A minibinder for a putative transcriptional regulator from Bacteria

Target, a putative bacterial transcriptional regulator (possibly one domain of it): MLIAEVSQKYDITADTLRYYERIGLIPPVNRNASGIRDYTEEDCNWVHFIKCMRNAGLSIEVLVGYVTMFQQGNSTIKARKELLIEQRSQLAEKIKEMQQTLERLDKKICNL

Starting binder, 72 residues, the first baseline: MTLKEVEQLVRKLAKEKGLSTAEMAKAFGKGIKKVRLEGDGDYYENYSLDPEPVLDIAVKEIEKMAEEKKKQ

Predicted complex (target, then binder):
């Protein structure tokens, strides 16, 4: 899959996709015989994961750290799991806060 | 020194400072990002990531995070 199609599928600009690869936010994308980036299914799964995590509020630097640890292999499995558990817990707290805000809005609407 | 050894040292220092695994990953990732942005050339040109500047940046970030926690 070429970068233009990946860009359209995930709603991420081609410049942003190249930047993500450059800074180590996504693993290296292989080039085809013509020297053009050719995204595999695994590459697209990384793009989707990064998009989802960024939308959830995870910082670029945390995610670069995660991807780099992933590339180091099995020695970082425990650290990577701990990181994801920590981020899941933070996301759960944000969801709880958002639910409380929604309830306040419901009450405000009701009292009009 | 290898990038794996850098990760191990950064993780150890972050733990000693009472930082979370996320804060460790952020410090490590900041070092990676900055060194990659300052490097020239395409990823496929097999430019080696120099691990020593990564360590220097990550250690400074951990010390900054630890100081910010003392002020809270």
């Amino acid at each position: 899959m070429l970068i233009a199609e990946v860009s359209q599928k995930y709603d991420i600009t081609a410049d942003t996709l190249r930047y993500y690869e450059r800074i180590g936010l996504i693993p290296p994308v292989n080039r085809n015989a013509s020297g053009i980036r050719d995204y595999t299914e695994e590459d697209c799964n990384w793009v989707h994961f990064i998009k989802c995590m960024r939308n959830a509020g995870l910082s670029i630097e945390v995610l670069v750290g995660y991807v780099t640890m992933f590339q180091q292999g099995n020695s970082t499995i425990k650290a990577r799991k701990e990181l994801l558990i920590e981020q899941r817990s933070q996301l759960a707290e944000k969801i709880k806060e958002m639910q409380q805000t929604l309830e306040r809005l419901d009450k405000k609407i009701c009292n009009l | 020194m290898t990038l794996k050894e850098v990760e191990q040292l950064v993780r150890k220092l972050a733990k000693e400072k009472g930082l979370s695994t996320a804060e460790m990953a952020k410090a490590f990732g900041k070092g990676i990002k900055k060194v990659r942005l300052e490097g020239d050339g395409d990823y496929y040109e097999n430019y080696s990531l120099d691990p020593e500047p990564v360590l220097d940046i990550a250690v400074k970030e951990i010390e900054k995070m630890a100081e910010e926690k003392k002020k809270q």

No structure or outcome here is measured: complexes come from a structure prediction model, and the effect of each sequence change is inferred from that model's confidence in the interface.

1. The first mutant combines E7D, R36L and Y44K. It ranks far worse than the baseline, which stays in place. On the binder's first helix, E7 lies against target M69 and Q72; the shorter D7 makes only marginal contact there. At the end of helix 2, the R36 side chain hydrogen-bonds to the backbone of target R22, and L36 keeps only the packing on I23. In the loop, K44 loses Y44's contact with target R31, perhaps because two positive charges repel. The three effects cannot be separated.

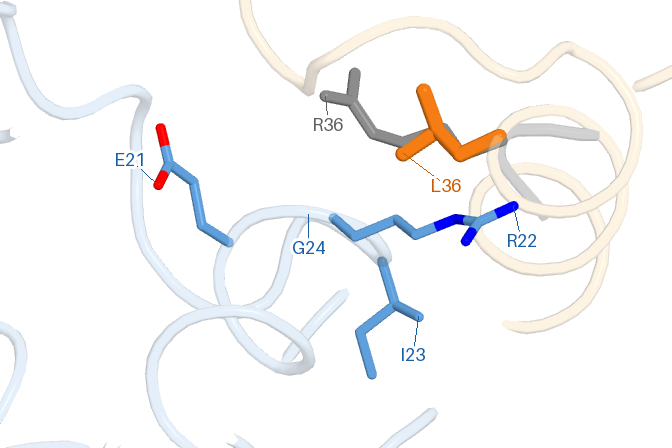
R36L beside target E21, R22, I23 and G24, with the old side chain gray, the new one orange and the target's residues blue. Each close-up shows one of several predicted models, with close polar atoms joined by dashes; the text goes by what most predictions agree on, which may be fewer bonds.

2. The next mutant carries R11L, A22Y and L37V. Predicted binding is reduced. On helix 1, R11 packs on target A79, and L11 hardly reaches it. On helix 2, Y22 gains packing on target V62, L83 and Q87 while its backbone keeps the hydrogen bond to E86. V37 also keeps its backbone hydrogen bond to target R22 but gives up L37's packing on R22 and I23, plausibly because valine is smaller. The added tyrosine contacts do not rescue the set, and the baseline is kept.

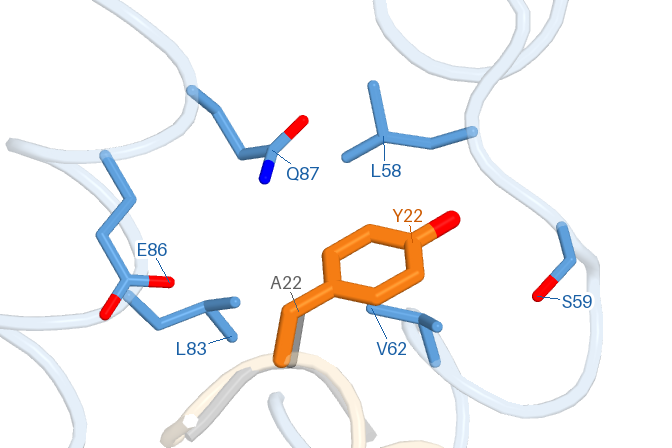
A22Y near target V62, L83, E86 and Q87.

3. G29H and L37R, both on helix 2, make up this mutant. It is much less likely to bind, by the model, so the baseline does not change. G29 sits close to target E61, V64 and G65 with little room to spare, and L37 packs on R22 and I23. The model no longer settles on a reliable placement for the complex, so the new contacts cannot be read. One likely problem is charge: R37 would put a positive side chain where leucine meets target R22.

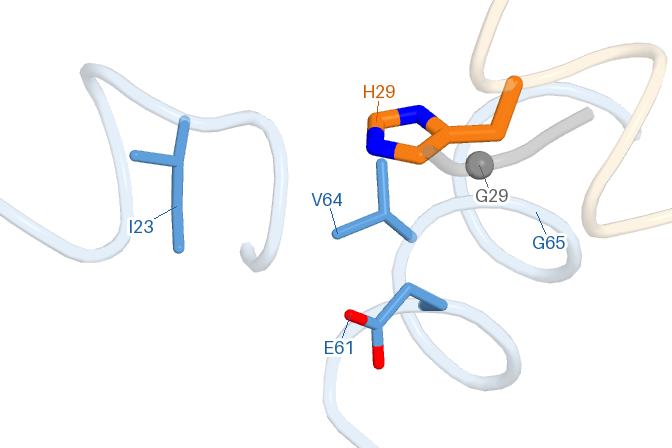
G29H near target I23, E61, V64 and G65.

4. Here R11N on helix 1 is paired with K26R on helix 2. Predicted binding is essentially unchanged, and the baseline carries on. N11 makes less of target A79 than R11 does, while R26 packs on target V62 just as K26 does. Lysine and arginine are both long and positively charged, which probably explains why that swap matters so little.

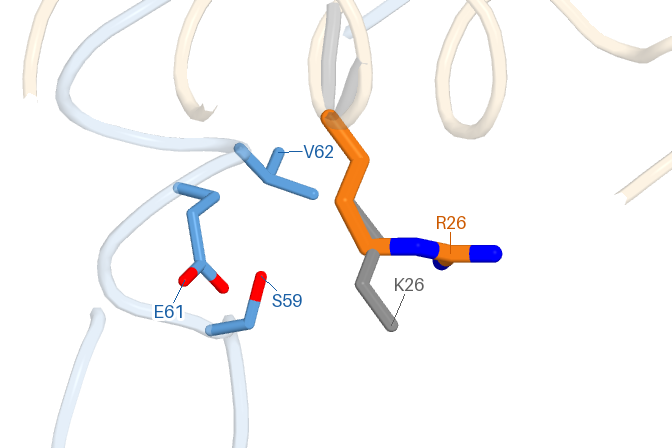
K26R near target S59, E61 and V62.

5. This mutant has A22N, K33V and G39Q. It ranks level with the baseline, which is retained. N22 adds packing on target L83 and a hydrogen bond to Q87, and its backbone still bonds to E86. V33 gives up K33's salt bridge with target E61 but packs on I23 and V64. Q39, in a loop, only grazes R22. The new contacts may offset the lost salt bridge, though the combined result cannot prove it.

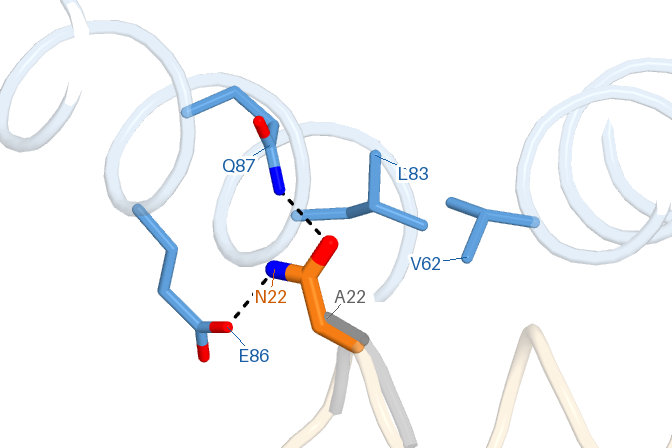
A22N near target V62, L83, E86 and Q87.

6. The replacements are E7F, T21I and Y47E. This mutant outperforms the baseline in silico and becomes the new baseline. F7 covers target M69, Q72 and T76, one residue more than E7 did. At the start of helix 2, I21 loses T21's side-chain hydrogen bonds to E82 and E86 but packs on E82, L83 and E86, keeping its backbone bond to E86. E47, in a loop, touches nothing, as Y47 did before it. The gain plausibly comes from more apolar surface, but whether F7 or I21 supplies it is not isolated.

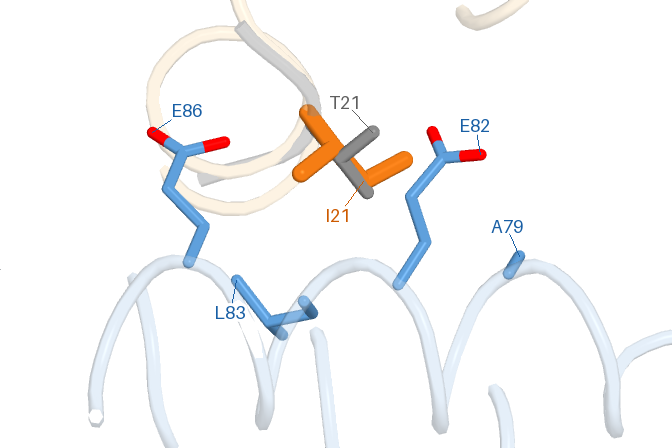
T21I near target A79, E82, L83 and E86.

7. F7V, S20G and K33D are tried together. The predicted loss is large, and the baseline holds. In the baseline, F7 packs on target M69, Q72 and T76, S20 hydrogen-bonds to E86, and K33 packs on I23 and pairs with E61. The mutant's placement is too uncertain for its contacts to be read. D33 would set a negative charge near target E61, a likely source of repulsion, while V7 offers less surface than phenylalanine.

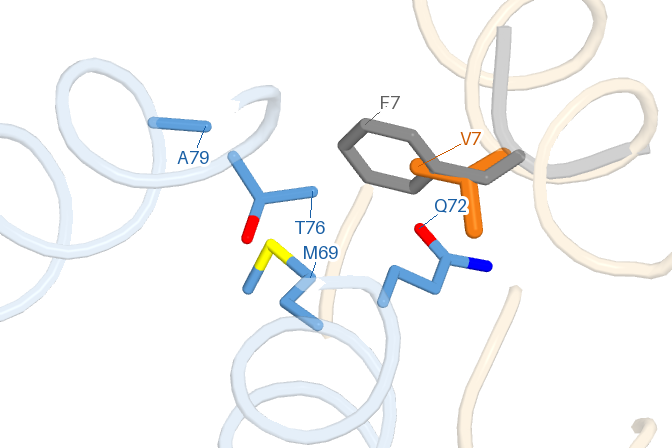
F7V, laid onto the earlier design's pose, near target M69, Q72, T76 and A79.

8. This mutant joins F7R with K26A. It underperforms the baseline by a wide margin in silico, so neither replacement is kept. R7 still packs on target M69 and T76 and gains a hydrogen bond to Q72, yet it gives up an aromatic ring on an apolar methionine. A26 scarcely meets target E61 and V62. Elsewhere, R36 loses its hydrogen bond to the backbone of R22, and N46 its bond to Q71. The pair leaves open which replacement does the damage.

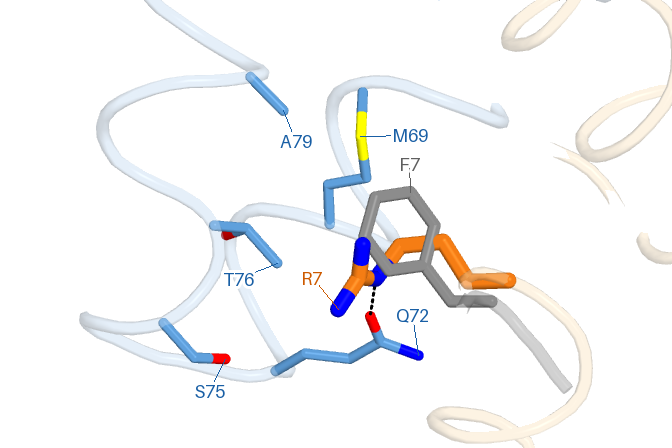
F7R near target M69, Q72, S75, T76 and A79.

9. R36M, L37N and E45Q come next. The mutant ranks far worse, leaving the baseline as it was. The R36 side chain hydrogen-bonds to the backbone of target E21 and R22; M36 keeps only packing, on I23 and G24. N37 gains a side-chain hydrogen bond to R22 but no longer packs on it. Q45 loses a slight contact with P28. Methionine cannot replace arginine's charge or hydrogen bonds, a probable part of the loss.

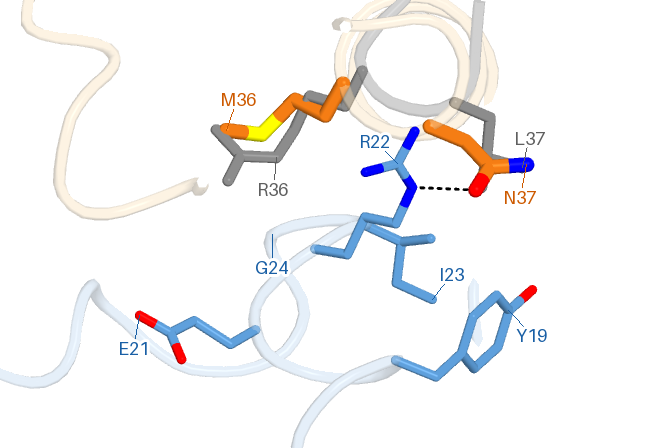
R36M and L37N near target Y19, E21, R22, I23 and G24.

10. In this mutant, L37I is combined with N46I. Predicted binding is worse, and the baseline stays. I37 keeps the backbone hydrogen bond to target R22 and the packing on I23, but not the packing on R22. In the loop, N46 hydrogen-bonds to target T68 and Q71; I46 barely meets them. The lost polar contacts at 46 look the likelier cause, since isoleucine's side chain cannot hydrogen-bond, but L37I may contribute.

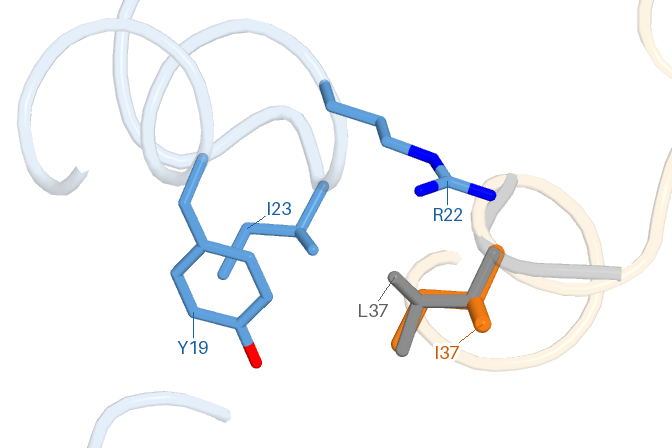
L37I near target Y19, R22 and I23.

11. L3M, F7W and F28I are introduced together. The result is a large predicted loss, and the baseline is unaltered. L3's backbone hydrogen bond to target Q72 disappears. W7 still packs on M69 and Q72 but not T76, so a larger aromatic ring brings no extra contact. I28, on helix 2, loses F28's packing on T68, perhaps because its side chain is smaller. No single replacement can be blamed.

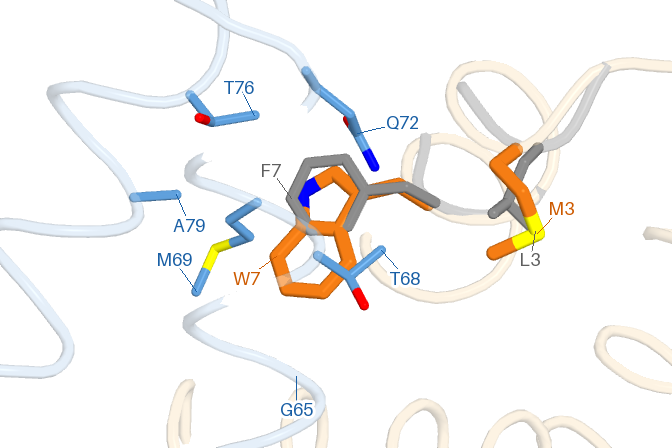
L3M and F7W near target T68, M69, Q72 and T76.

12. The set here is I21V, R36F and E47Y. This mutant is far less likely to bind, by the model, and is dropped. The baseline's I21 packs on target E82, L83 and E86, its R36 bonds to the backbone of E21 and R22, and its E47 is free of the target. None of the new contacts can be trusted, because the predicted placement is unreliable. F36 lacks arginine's hydrogen-bonding groups, which is a reasonable suspect; I21V is a milder change.

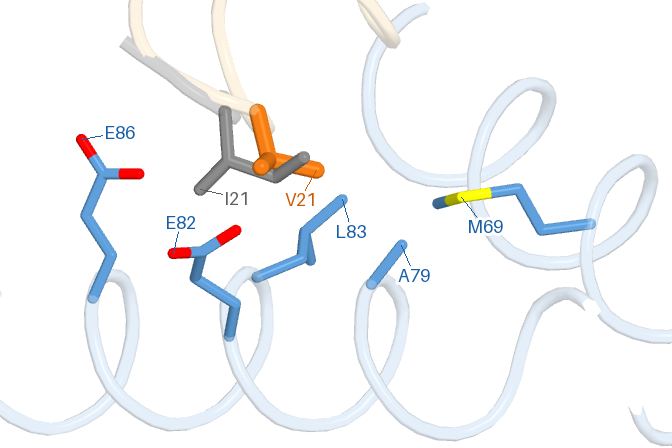
I21V near target M69, A79, E82, L83 and E86.

13. K26A is paired with E47T. The mutant ranks better and replaces the baseline. A26 gives up K26's packing on target V62, while T47, unlike E47, packs on Q71 and Q72. Nearby, A25 now packs on V62 and E45 on P28, though N46 loses its hydrogen bond to Q71. The new contact at 47 is a plausible source of the gain, and the small, uncharged A26 is at least tolerated in this setting.

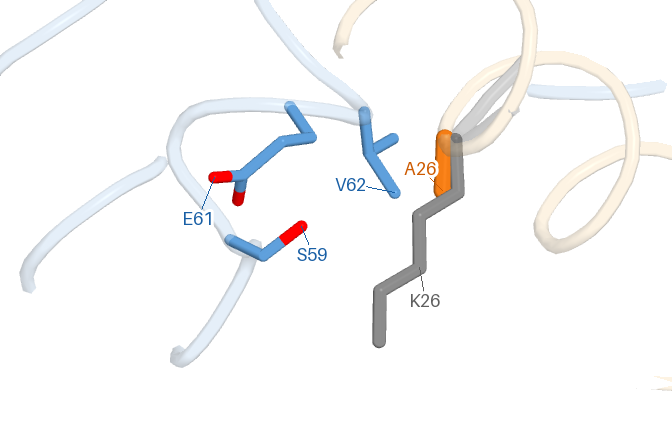
K26A near target S59, E61 and V62.

14. F7R and A22S are made together. Predicted binding is reduced, and the baseline remains. R7 gains a hydrogen bond to target Q72 but no longer packs on it, holding on to M69 and T76. S22 adds side-chain hydrogen bonds to E86 and Q87 beside its existing backbone bond to E86. Extra polar contacts therefore do not ensure a better rank. Exchanging an aromatic side chain for a charged one beside M69 is the likelier fault, though A22S could share it.

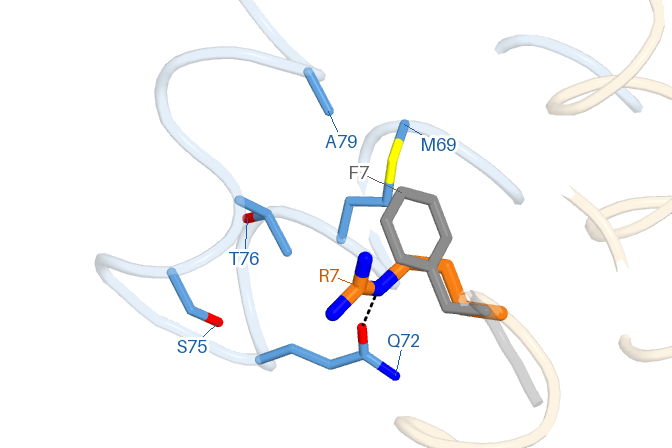
F7R near target M69, Q72, S75, T76 and A79.

15. The replacements are L3I, A22S and P53A. This mutant underperforms the baseline in silico and is set aside. I3 loses the backbone hydrogen bond to target Q72. S22 gains hydrogen bonds to E86 and Q87, but A25 no longer packs on V62, and R36 loses its bond to the backbone of E21. P53, on helix 3, is away from the target before and after. The contacts do not show which replacement matters most.

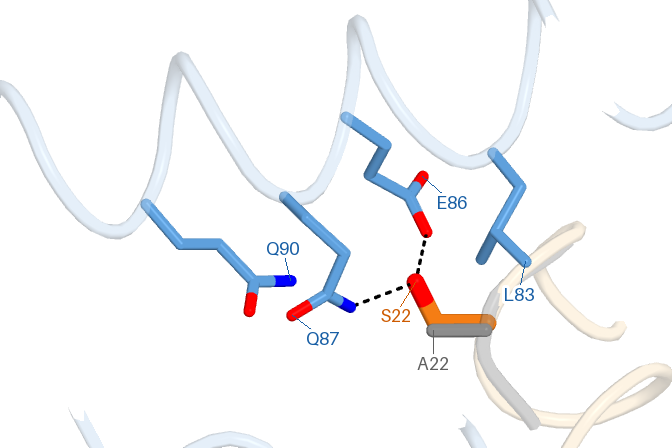
A22S near target L83, E86, Q87 and Q90.

16. L3I appears with D40N. The mutant ranks worse, so the baseline is kept. I3 packs on target Q72 but lacks L3's backbone hydrogen bond to it. Position 40, in a loop, has no steady contact either way. R36 loses its hydrogen bond to the backbone of E21, and N46 its bond to the backbone of G24. Leucine and isoleucine are equally apolar, so side-chain polarity cannot explain the loss.

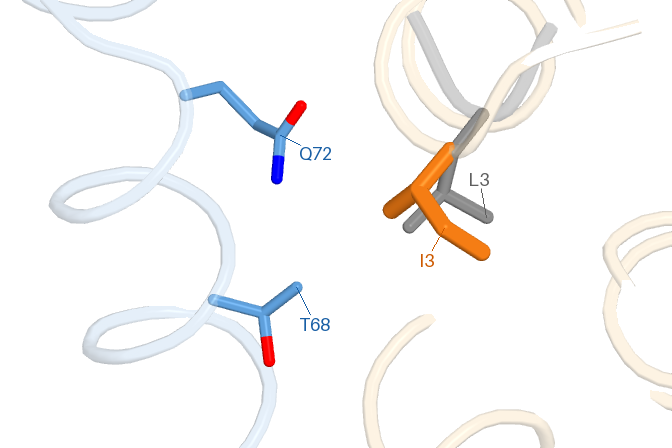
L3I near target T68 and Q72.

17. This mutant contains R11K, S20R and A25K. Its predicted loss is large, and the baseline is not replaced. R11 forms a salt bridge with target E82, S20 lies near E86, and A25 packs on V62. The model gives no dependable placement for the mutant, so its contacts stay unknown. K25 would bring a long, charged side chain to a spot where a small apolar one meets valine, a probable mismatch.

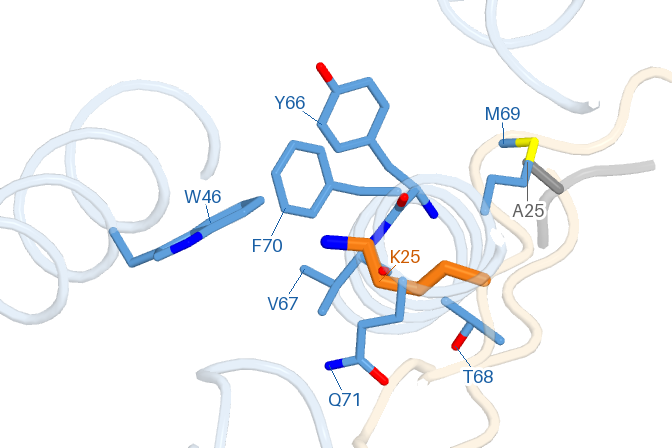
A25K, laid onto the earlier design's pose, near target V67, T68 and M69.

18. K30R, K33R and L37Y are all on helix 2. The mutant ranks far worse despite richer local contacts, and the baseline stands. R30 packs on target E61; R33 keeps the salt bridge with E61 and adds contacts to Y19 and I60; Y37 packs on Y19, R22 and I23. Against that, R36 loses its hydrogen bond to the backbone of E21, and E45 its packing on P28. The listed contacts do not fully explain so large a drop.

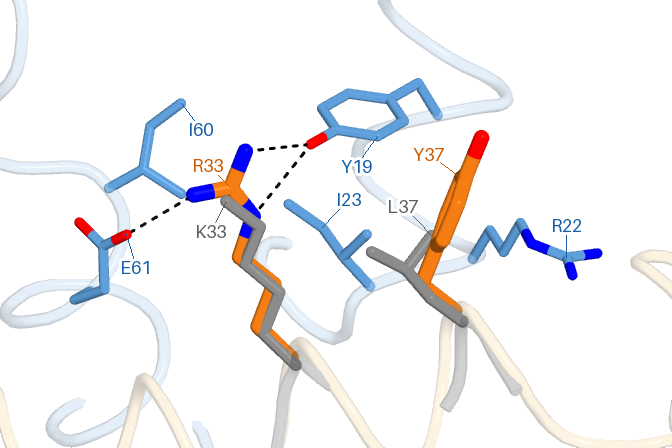
K33R and L37Y near target Y19, R22, I23, I60 and E61.

The best design carries E7F, T21I, K26A and Y47T relative to the start, and is predicted to be far better than it: MTLKEVFQLVRKLAKEKGLSIAEMAAAFGKGIKKVRLEGDGDYYENTSLDPEPVLDIAVKEIEKMAEEKKKQ

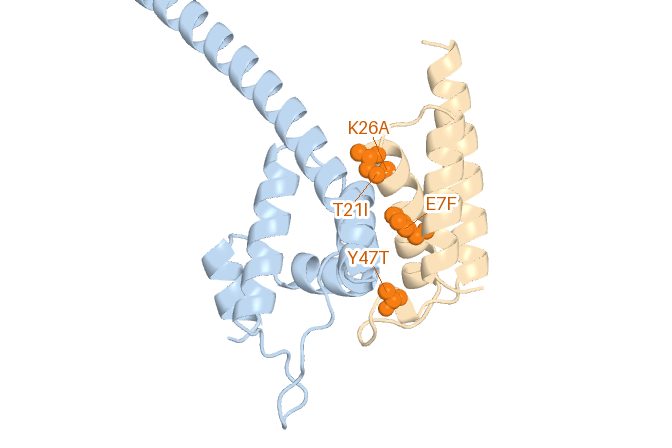
The whole final complex, with the target pale blue, the binder pale orange and the side chains that differ from the start as orange spheres.

What this target wants from a binder, as far as the predictions favor anything, is apolar side chains in the middle of the interface and well-placed polar ones at its edge. Position 7 faces target M69, Q72 and T76 and favors phenylalanine; aspartate, valine, arginine and tryptophan all appear in losing sets. Position 21 favors isoleucine against L83 and the neighboring E82 and E86.

At the end of helix 2, keep R36, whose side chain reaches the backbone of target E21 and R22: leucine, methionine and phenylalanine each accompany a large loss. Keep L37 as well, since none of its five replacements comes with a gain. K33 suits target E61, but its salt bridge may be replaceable, because valine appears in a mutant that ranks level. Aspartate there is a poor bet.

In the loop, N46 is worth keeping for its hydrogen bonds, and threonine at 47 adds contact with Q71 and Q72. Position 26 is permissive: arginine and alanine both occur in mutants that hold level or improve. At position 22, added polar contacts have not brought a gain.

Avoid placing charge against apolar target residues, or acids near E61, and do not judge a replacement by its number of contacts alone. Most of these changes were tested in groups, so single replacements at 3, 7, 36 and 37 would teach the most.